# An antibody Fv against Rv0028 of Mycobacterium tuberculosis

The starting design is an antibody Fv that rests mainly on CDR-H3, CDR-L1 and CDR-L2 against Rv0028, an uncharacterized protein of Mycobacterium tuberculosis.

Target sequence: TDANPAFDTVHPSGHILVRSCRGGYMHSVSLSEAAMETDAETLAEAILLTADVSCLKALLEVRNEIVAAGHTPSAQVPTTDDLNVAIEKLLAHQLRRRNR

Starting design: VH: QVQLVESGGGVVRPGRSLRLSCAASGFTFSDFGMNWVRQAPGKGLEWVAYISSDGSSKYYRDSVKGRFTISRDDSKNTLYLQMNSLRTEDTAVYYCARLLELLNLIRGNPDESNVWGLGTTVTVSS VL: DIVMTQSPLSLSVTPGEPASISCRSSQSLDESDDPPHLDWYLQKPGHSPQLLIYLVYFRLYGVPDRFSGSGSGTEYTLKISRVEAEDVGVYYCMQNTEKPITFGQGTKLEIK

A model of the two together, with the target as the first chain:
Amino acid sequence: TDANPAFDTVHPSGHILVRSCRGGYMHSVSLSEAAMETDAETLAEAILLTADVSCLKALLEVRNEIVAAGHTPSAQVPTTDDLNVAIEKLLAHQLRRRNR
Amino acid sequence: QVQLVESGGGVVRPGRSLRLSCAASGFTFSDFGMNWVRQAPGKGLEWVAYISSDGSSKYYRDSVKGRFTISRDDSKNTLYLQMNSLRTEDTAVYYCARLLELLNLIRGNPDESNVWGLGTTVTVSS
Amino acid sequence: DIVMTQSPLSLSVTPGEPASISCRSSQSLDESDDPPHLDWYLQKPGHSPQLLIYLVYFRLYGVPDRFSGSGSGTEYTLKISRVEAEDVGVYYCMQNTEKPITFGQGTKLEIK
């Protein structure tokens, strides 16, 4: 089994995966062949939006551990609101794709 | 830890009914759509039914429509499958499963996004 | 309904050798606005199915990098670059692009 947890986020297109480690460090970026055919600026924006969400998921796990240990997280530790804002930005990127 | 535990299987005669239950723990049950998947002895996997997170959408394989009903009780973190008019071809191990959905991969933690129970056995024989 | 057809249905592989399993869908999984939702599972003897690859390409965390997925349209492939003893079991493709969700028939992998 895997003792190193991962915090994955897939871009709404289904073509980009960003994986972060506990503590919010980026583990990897995976792209489909279709993603590699996207212009560089669009691809960069998609990766950054996806990465923001992935990292915040990992940092919220750290927040939960601090609280569970009986401590108050510092202002530098992200909150659920920070994650929700990042998710909405990522989902808004979807607004230019075709209808479902 | 994230866990799904099925119960309610048994041996019954054709035409009778059974109700399967699946107790969920370790995740916010109400956030996720849920599935039943079955496997007849020595055979492959066969999807049976799906219910959306808010319970508004239910889907069934054709061979069980009208006979099986999927439902959920979010206050008890429990998924159900009511199986009426059972036939011998319904004999299988029934798995409760949370399968990957794109929104879960965006909003949730994907390493917990695919969870299967150990299954409960239903035998329909005369 | 989308029918998923796997080939081969059975493989016997010498350890260290590659394996390739194909999955054909009766209609294109790419034609919806959503990404093709094709997943690969392994069911080891006596166990519940376990996810290996999701959305055609992406390995679930912890799955060895000798597993890879590819494909588009109606043709999808799972490859194992070097088969190990722990890889034995039955492999299934599954589409969840539309309901009803459908699985391939399974491919049994054994060690020769």

Binder residues are marked HC (heavy chain) or LC (light chain), and unmarked residues are the target's. Numbering runs sequentially along each chain. All structures and binding effects here are predictions and may be mistaken.

In CDR-H3, HC L102, HC L105 and HC I106 cover a nonpolar patch formed by V10, P12 and L91. The loop's backbone hydrogen-bonds to K57, and HC R107 forms a salt bridge with E88. CDR-L1 meets the target loop at S13 and G14, while CDR-L2 lays LC F58 across I16, L17 and S30 and extends LC Y61 toward the target's N-terminus.

## The CDR-H3 tip and its light-chain flanks

The first mutant, HC I106→V with HC G108→H, leaves predicted affinity about level, and the start remains the running best. Valine, β-branched like isoleucine, keeps P12 and L91 and also meets I87 and L90. The histidine only grazes D8 and K57, without glycine's backbone hydrogen bond.

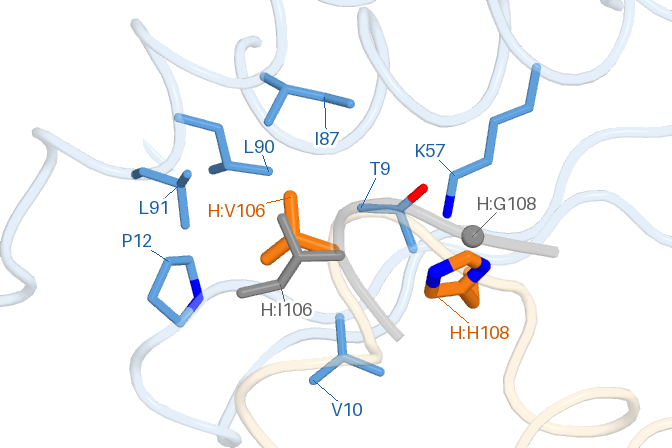
HC I106→V and HC G108→H near P12, K57 and L91, with old side chains gray, new ones orange and target residues blue. These views use one predicted model apiece and draw its polar contacts as dashes; the description keeps to bonds found in a majority of the models.

HC G108→D with LC L55→A is predicted to bind far more weakly. The aspartate preserves the backbone bond to K57, but alanine cannot reach V10 as leucine does. HC I106 also leaves P12, and the E88 salt bridge opens. Lost nonpolar cover is a plausible cause, though this pair cannot separate the substitutions.

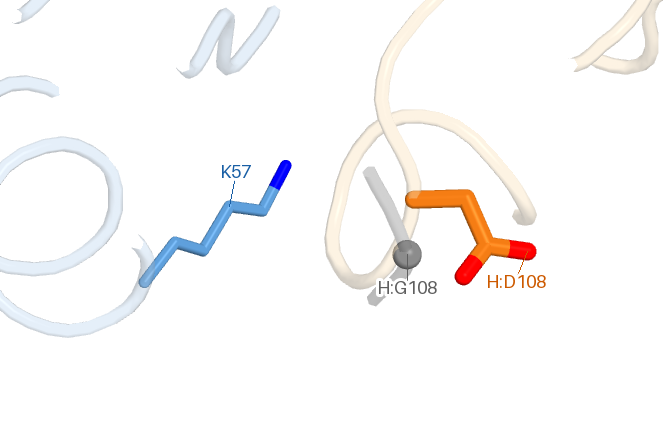
HC G108→D beside target K57.

With LC P35→A and LC Y61→S, the modelled interface improves, and this mutant becomes the running best. Unlike proline, alanine has a backbone NH, and its main chain bonds to S13 and H15. Nearby, LC D33 gains a backbone bond to H15 and a salt bridge with R97. These gains presumably outweigh the tyrosine's packing on D2, A6, R19 and H27, which serine largely gives up.

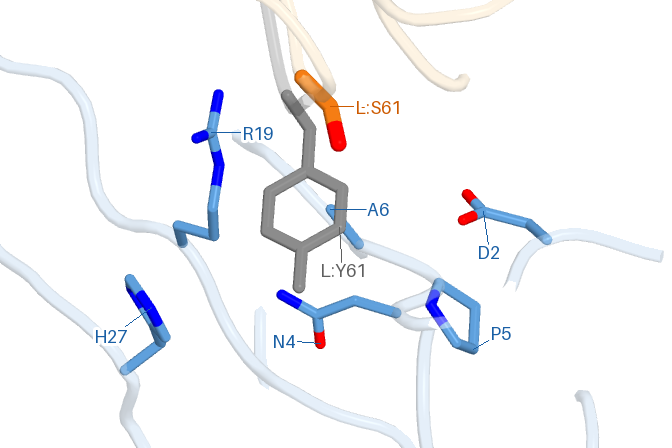
LC Y61→S among target D2, N4, A6, R19 and H27.

HC P110→Y with LC D33→E makes little difference to predicted binding and is not kept. Tyrosine trades proline's contact with D8 for a faint touch on A6. Glutamate retains the H15 bond and pairs with R98 instead of R97 and R100, suggesting that the arginine-rich tail offers interchangeable partners.

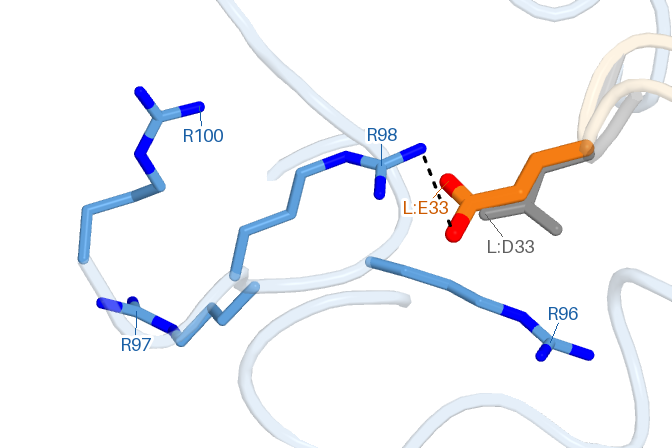
LC D33→E with target R96, R97, R98 and R100.

Predicted affinity is much lower for HC I106→W with LC F58→Y. Both new residues hydrogen-bond to the target backbone, tryptophan at V10 and tyrosine from G14 to I16, yet the salt bridges to E88 and R97 disappear. Added bulk or a partly buried hydroxyl may cost more than the new bonds return.

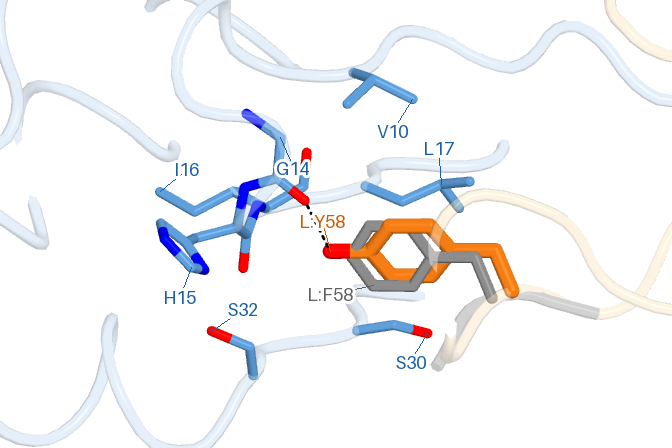
LC F58→Y against target G14, H15, I16, L17 and S30.

LC D34→Y with LC Y57→H is predicted to diminish binding. Histidine still lies against S32, and the new tyrosine adds P12 to the aspartate's contact with S13. However, LC D33 and LC A35 lose their backbone bonds to H15, and the R97 bridge breaks, as though the larger residue displaces CDR-L1.

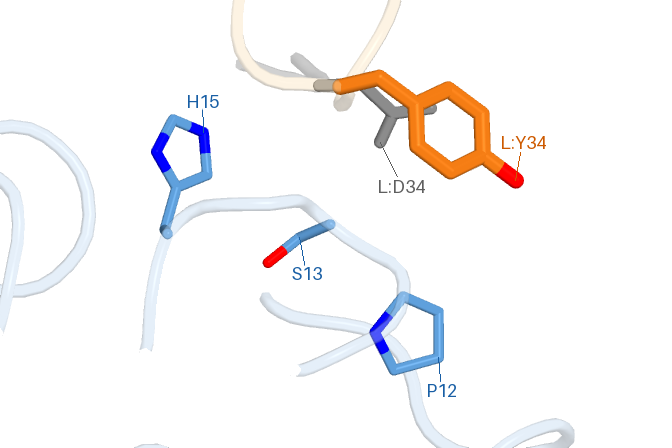
LC D34→Y beside target P12, S13 and H15.

## Around K57 and the charged rim

HC G108→D with LC R59→W is predicted to bind about as well as the running best, which stays. The two positions keep their bonds to K57 and R19, respectively, through backbone atoms that the new residues also supply. Tolerance of the aspartate here points to LC L55→A as the likelier cause of the earlier large loss, although the background differs.

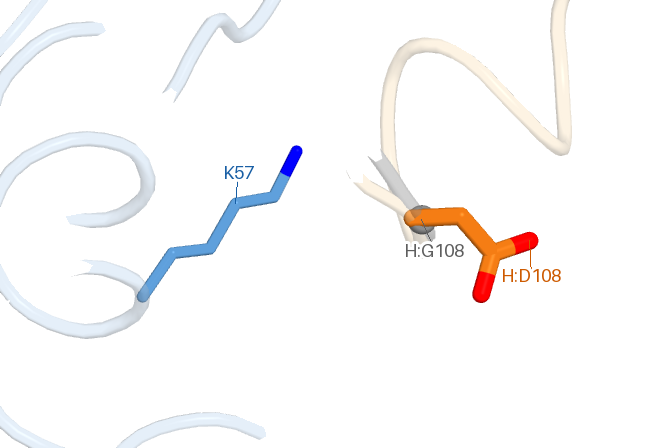
HC G108→D next to target K57.

The modelled interface deteriorates with HC I106→L and HC D111→M. Leucine keeps L91 but shifts from P12 to I87, and the E88 and R97 bridges are lost. Methionine removes a negative charge close to D2 and D8, yet finds no lasting contact. Since leucine and isoleucine are the same size, side-chain shape may matter at HC 106.

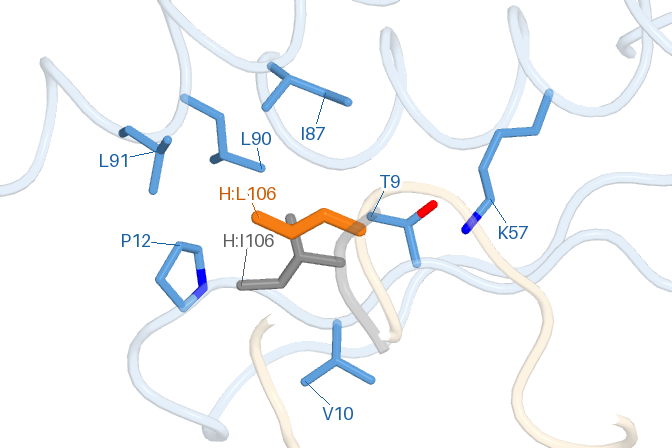
HC I106→L among target V10, P12, I87 and L91.

LC Y54→K with LC R59→G leaves predicted affinity essentially unchanged and is set aside. The tyrosine only skims D8, V10 and L17 in the running best, so lysine's lack of contact probably costs little. Glycine maintains the backbone bond to R19 with no side chain at all.

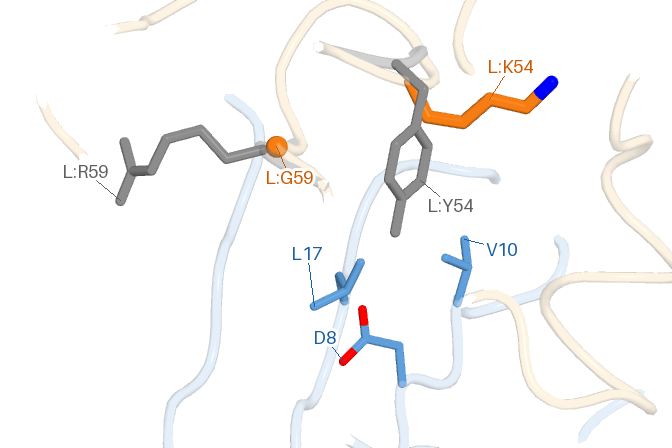
LC Y54→K and LC R59→G, with target D8, V10 and L17.

Combining HC N109→R with LC D33→V neither boosts nor diminishes predicted binding appreciably, so the running best stands. Arginine exchanges a hydrogen bond to the A6 backbone for a salt bridge with E61. Valine forfeits the bridges to R97 and R100 but preserves the backbone bond to H15. Either the changes cancel or these charge pairs contribute little.

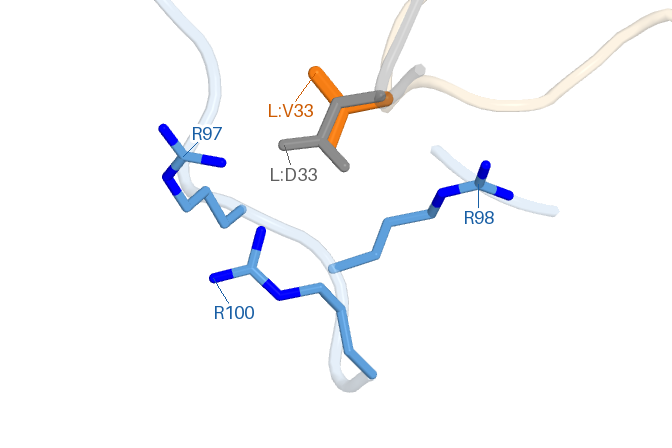
LC D33→V near target R97, R98 and R100.

HC R107→Y with HC G108→T gives a comparable modelled interface and is not carried forward. Threonine keeps the backbone bond to K57, and tyrosine lies on I87 as arginine does, without the E88 salt bridge. That bridge thus appears dispensable, and its loss in other mutants may be a symptom of a shifted loop.

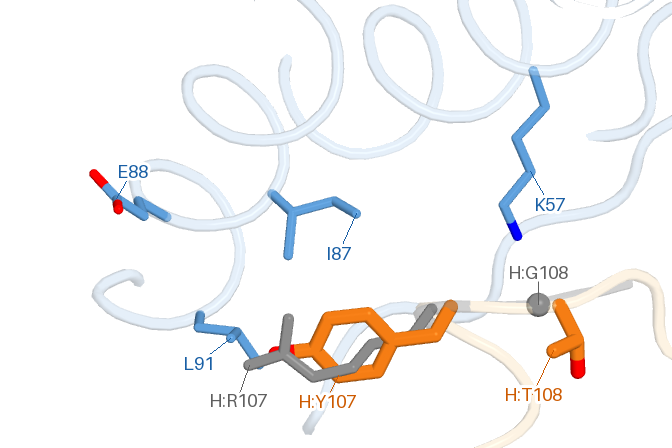
HC R107→Y and HC G108→T with target K57, I87, E88 and L91.

## The target loop from S13 to H15

Predicted affinity holds steady with LC A35→T and LC Y57→S, and neither is retained. Threonine preserves the main-chain bond to S13 and also hydrogen-bonds to G14 and H15. Serine lets go of S32, a contact that seems either minor or compensated.

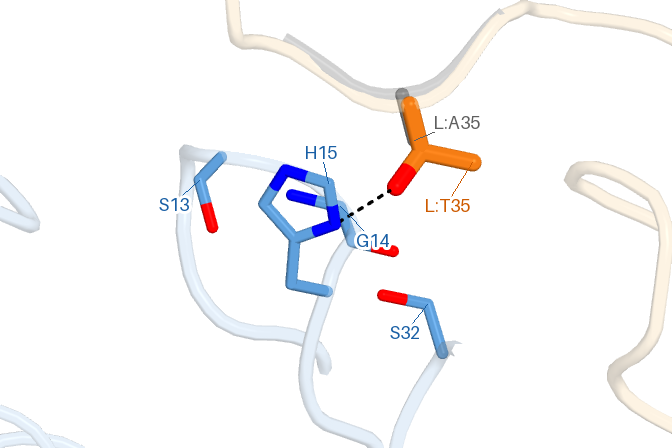
LC A35→T with target S13, G14 and H15.

The mutant carrying HC P110→W and LC A35→P is predicted to bind more weakly. Tryptophan rests on D8, like the residue it replaces. The returning light-chain proline still touches S13 and G14 but loses the backbone bonds to S13 and H15, while LC D33 loses its H15 bond and R97 bridge. This reversal supports a role for a free backbone NH at LC 35.

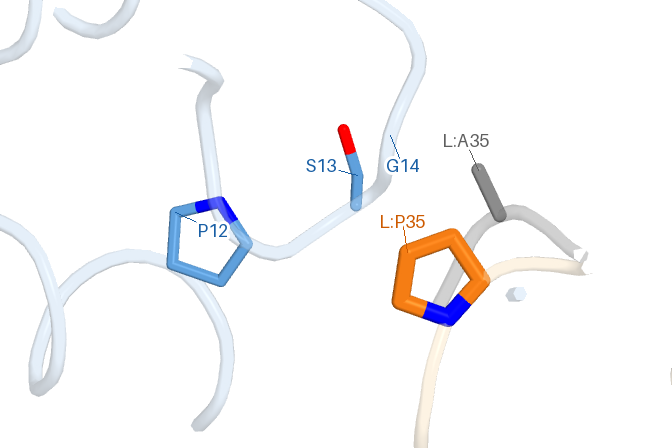
LC A35→P beside target P12, S13 and G14, with the old binder laid onto the new pose.

## The nonpolar patch and its surroundings

HC I106→F with LC S61→D is predicted to diminish binding sharply. Phenylalanine adds I87 to the contacts with P12 and L91, and aspartate forms a salt bridge with R19. Against this, HC L105 loses its backbone bond to K57, and the E88 and R97 bridges open. As with tryptophan, the ring may push CDR-H3 out of position.

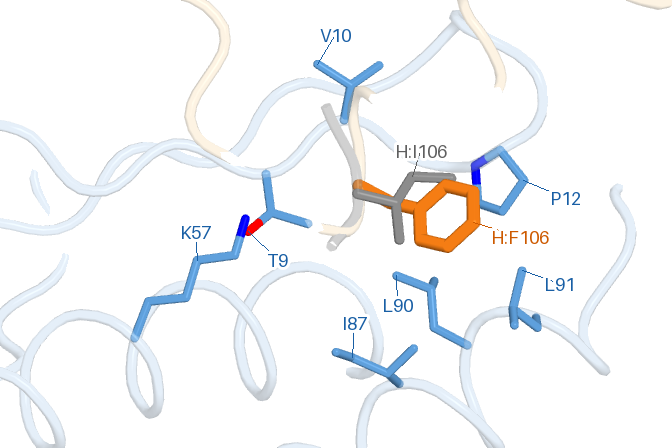
HC I106→F among target P12, K57, I87 and L91.

HC G108→H with HC P110→I is predicted to bind more tightly and becomes the running best. Histidine keeps the backbone bond to K57 and isoleucine leaves D8, so their own contacts do not explain the gain. The effect may be indirect, since HC N109 now settles on F7 and LC L55 on V10. Histidine brings no net gain in its earlier pairing, and neither substitution can be credited alone.

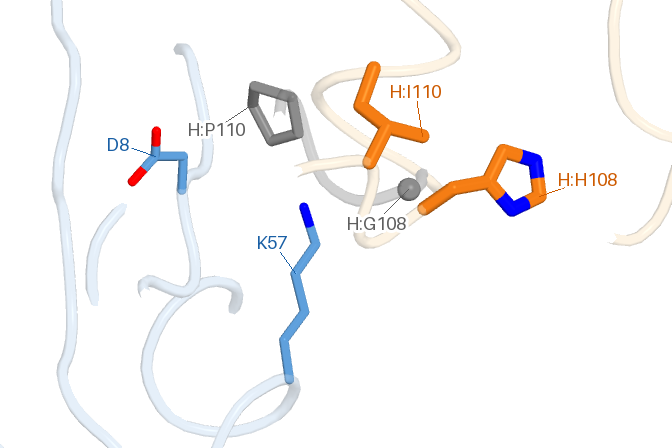
HC G108→H and HC P110→I near target D8 and K57.

With HC I106→Y and LC Y57→D, the modelled interface deteriorates greatly. The new tyrosine reaches T9, I87, L90 and the V10 backbone but abandons P12 and the K57 bond. HC L102 also slips off P12, and the aspartate scarcely reaches S32. Once again, an aromatic ring at HC 106 appears to unseat the loop.

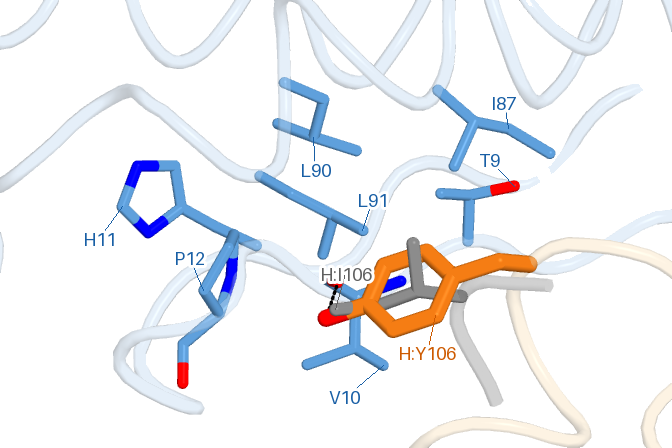
HC I106→Y among target T9, V10, P12, I87, L90 and L91.

Predicted affinity is higher with HC L102→I and LC S61→Y, and both enter the running best. Isoleucine holds V10 while releasing P12, and the restored tyrosine lies against A6 and R19, which serine only brushes. HC I106 gains V10 and LC F58 gains L31, although LC L55 leaves V10. Fuller packing is a likely explanation, with each substitution's share unresolved.

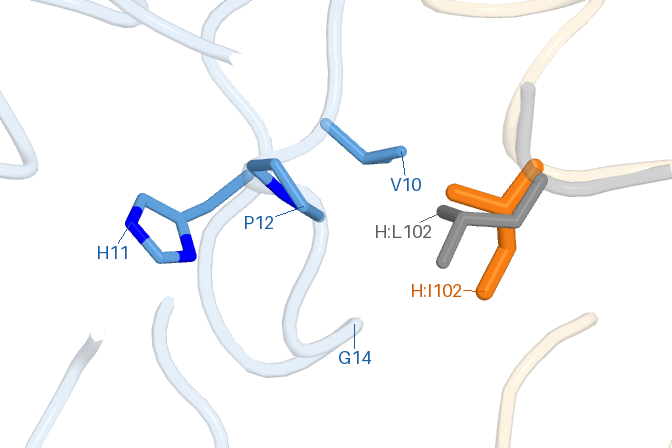
HC L102→I beside target V10, H11, P12 and G14.

LC D34→G with LC Y57→S produces no clear change in predicted binding and is not adopted. Glycine loosens the contact with S13, serine gives up S32 and E33, and the CDR-L1 backbone bonds to H15 lapse. The contacts do not explain this tolerance well, and they caution against blaming earlier losses on the H15 bonds alone.

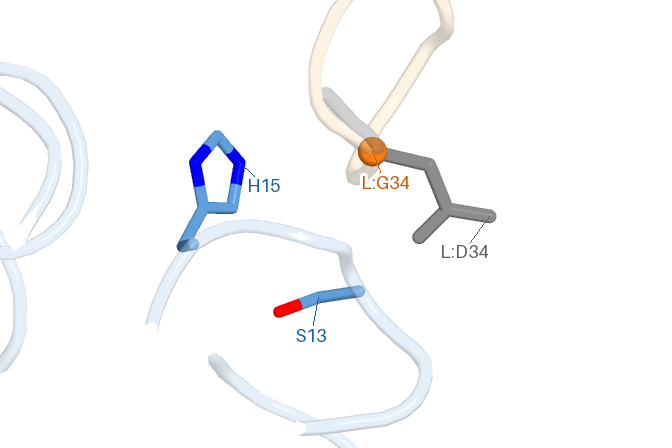
LC D34→G near target S13 and H15.

## The whole interface

The best of the series is the mutant that adds HC L102→I and LC S61→Y. It is predicted to bind far more tightly than the start, through a confidently modelled interface. Its net substitutions are HC L102→I, HC G108→H, HC P110→I and LC P35→A.

Final design: VH: QVQLVESGGGVVRPGRSLRLSCAASGFTFSDFGMNWVRQAPGKGLEWVAYISSDGSSKYYRDSVKGRFTISRDDSKNTLYLQMNSLRTEDTAVYYCARLLEILNLIRHNIDESNVWGLGTTVTVSS VL: DIVMTQSPLSLSVTPGEPASISCRSSQSLDESDDAPHLDWYLQKPGHSPQLLIYLVYFRLYGVPDRFSGSGSGTEYTLKISRVEAEDVGVYYCMQNTEKPITFGQGTKLEIK

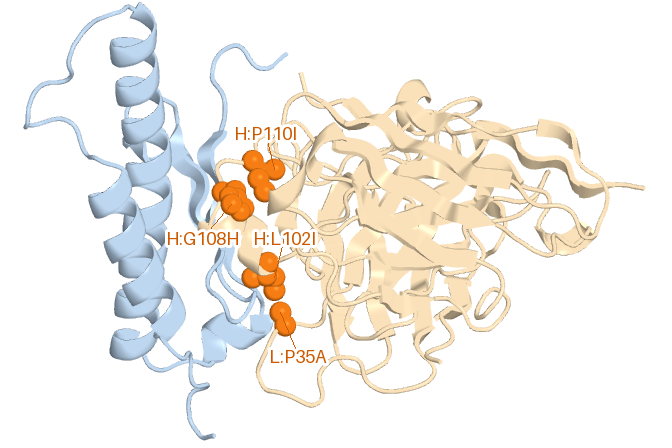
The final complex, with the target pale blue, the binder pale orange and side chains that differ from the start as orange spheres.

The predictions favor aliphatic side chains over V10, P12 and L91, supplied by HC I102, HC L105 and a compact, β-branched residue at HC 106. They also favor main-chain hydrogen bonds, from CDR-H3 to K57 and from alanine or threonine at LC 35 to S13. The best design places LC F58 over I16, L17 and S30, and LC Y61 against A6 and R19. HC 108 and LC 59 bond through their backbones and accept varied side chains, while the salt bridges to E88 and the arginine tail appear optional.

Because every mutant changes two positions, the warnings are inferences. The predictions weigh most consistently against an aromatic ring at HC 106 and proline at LC 35. More tentatively, they disfavor leucine at HC 106, shortening LC L55 to alanine, and tyrosine at LC 34 or LC 58.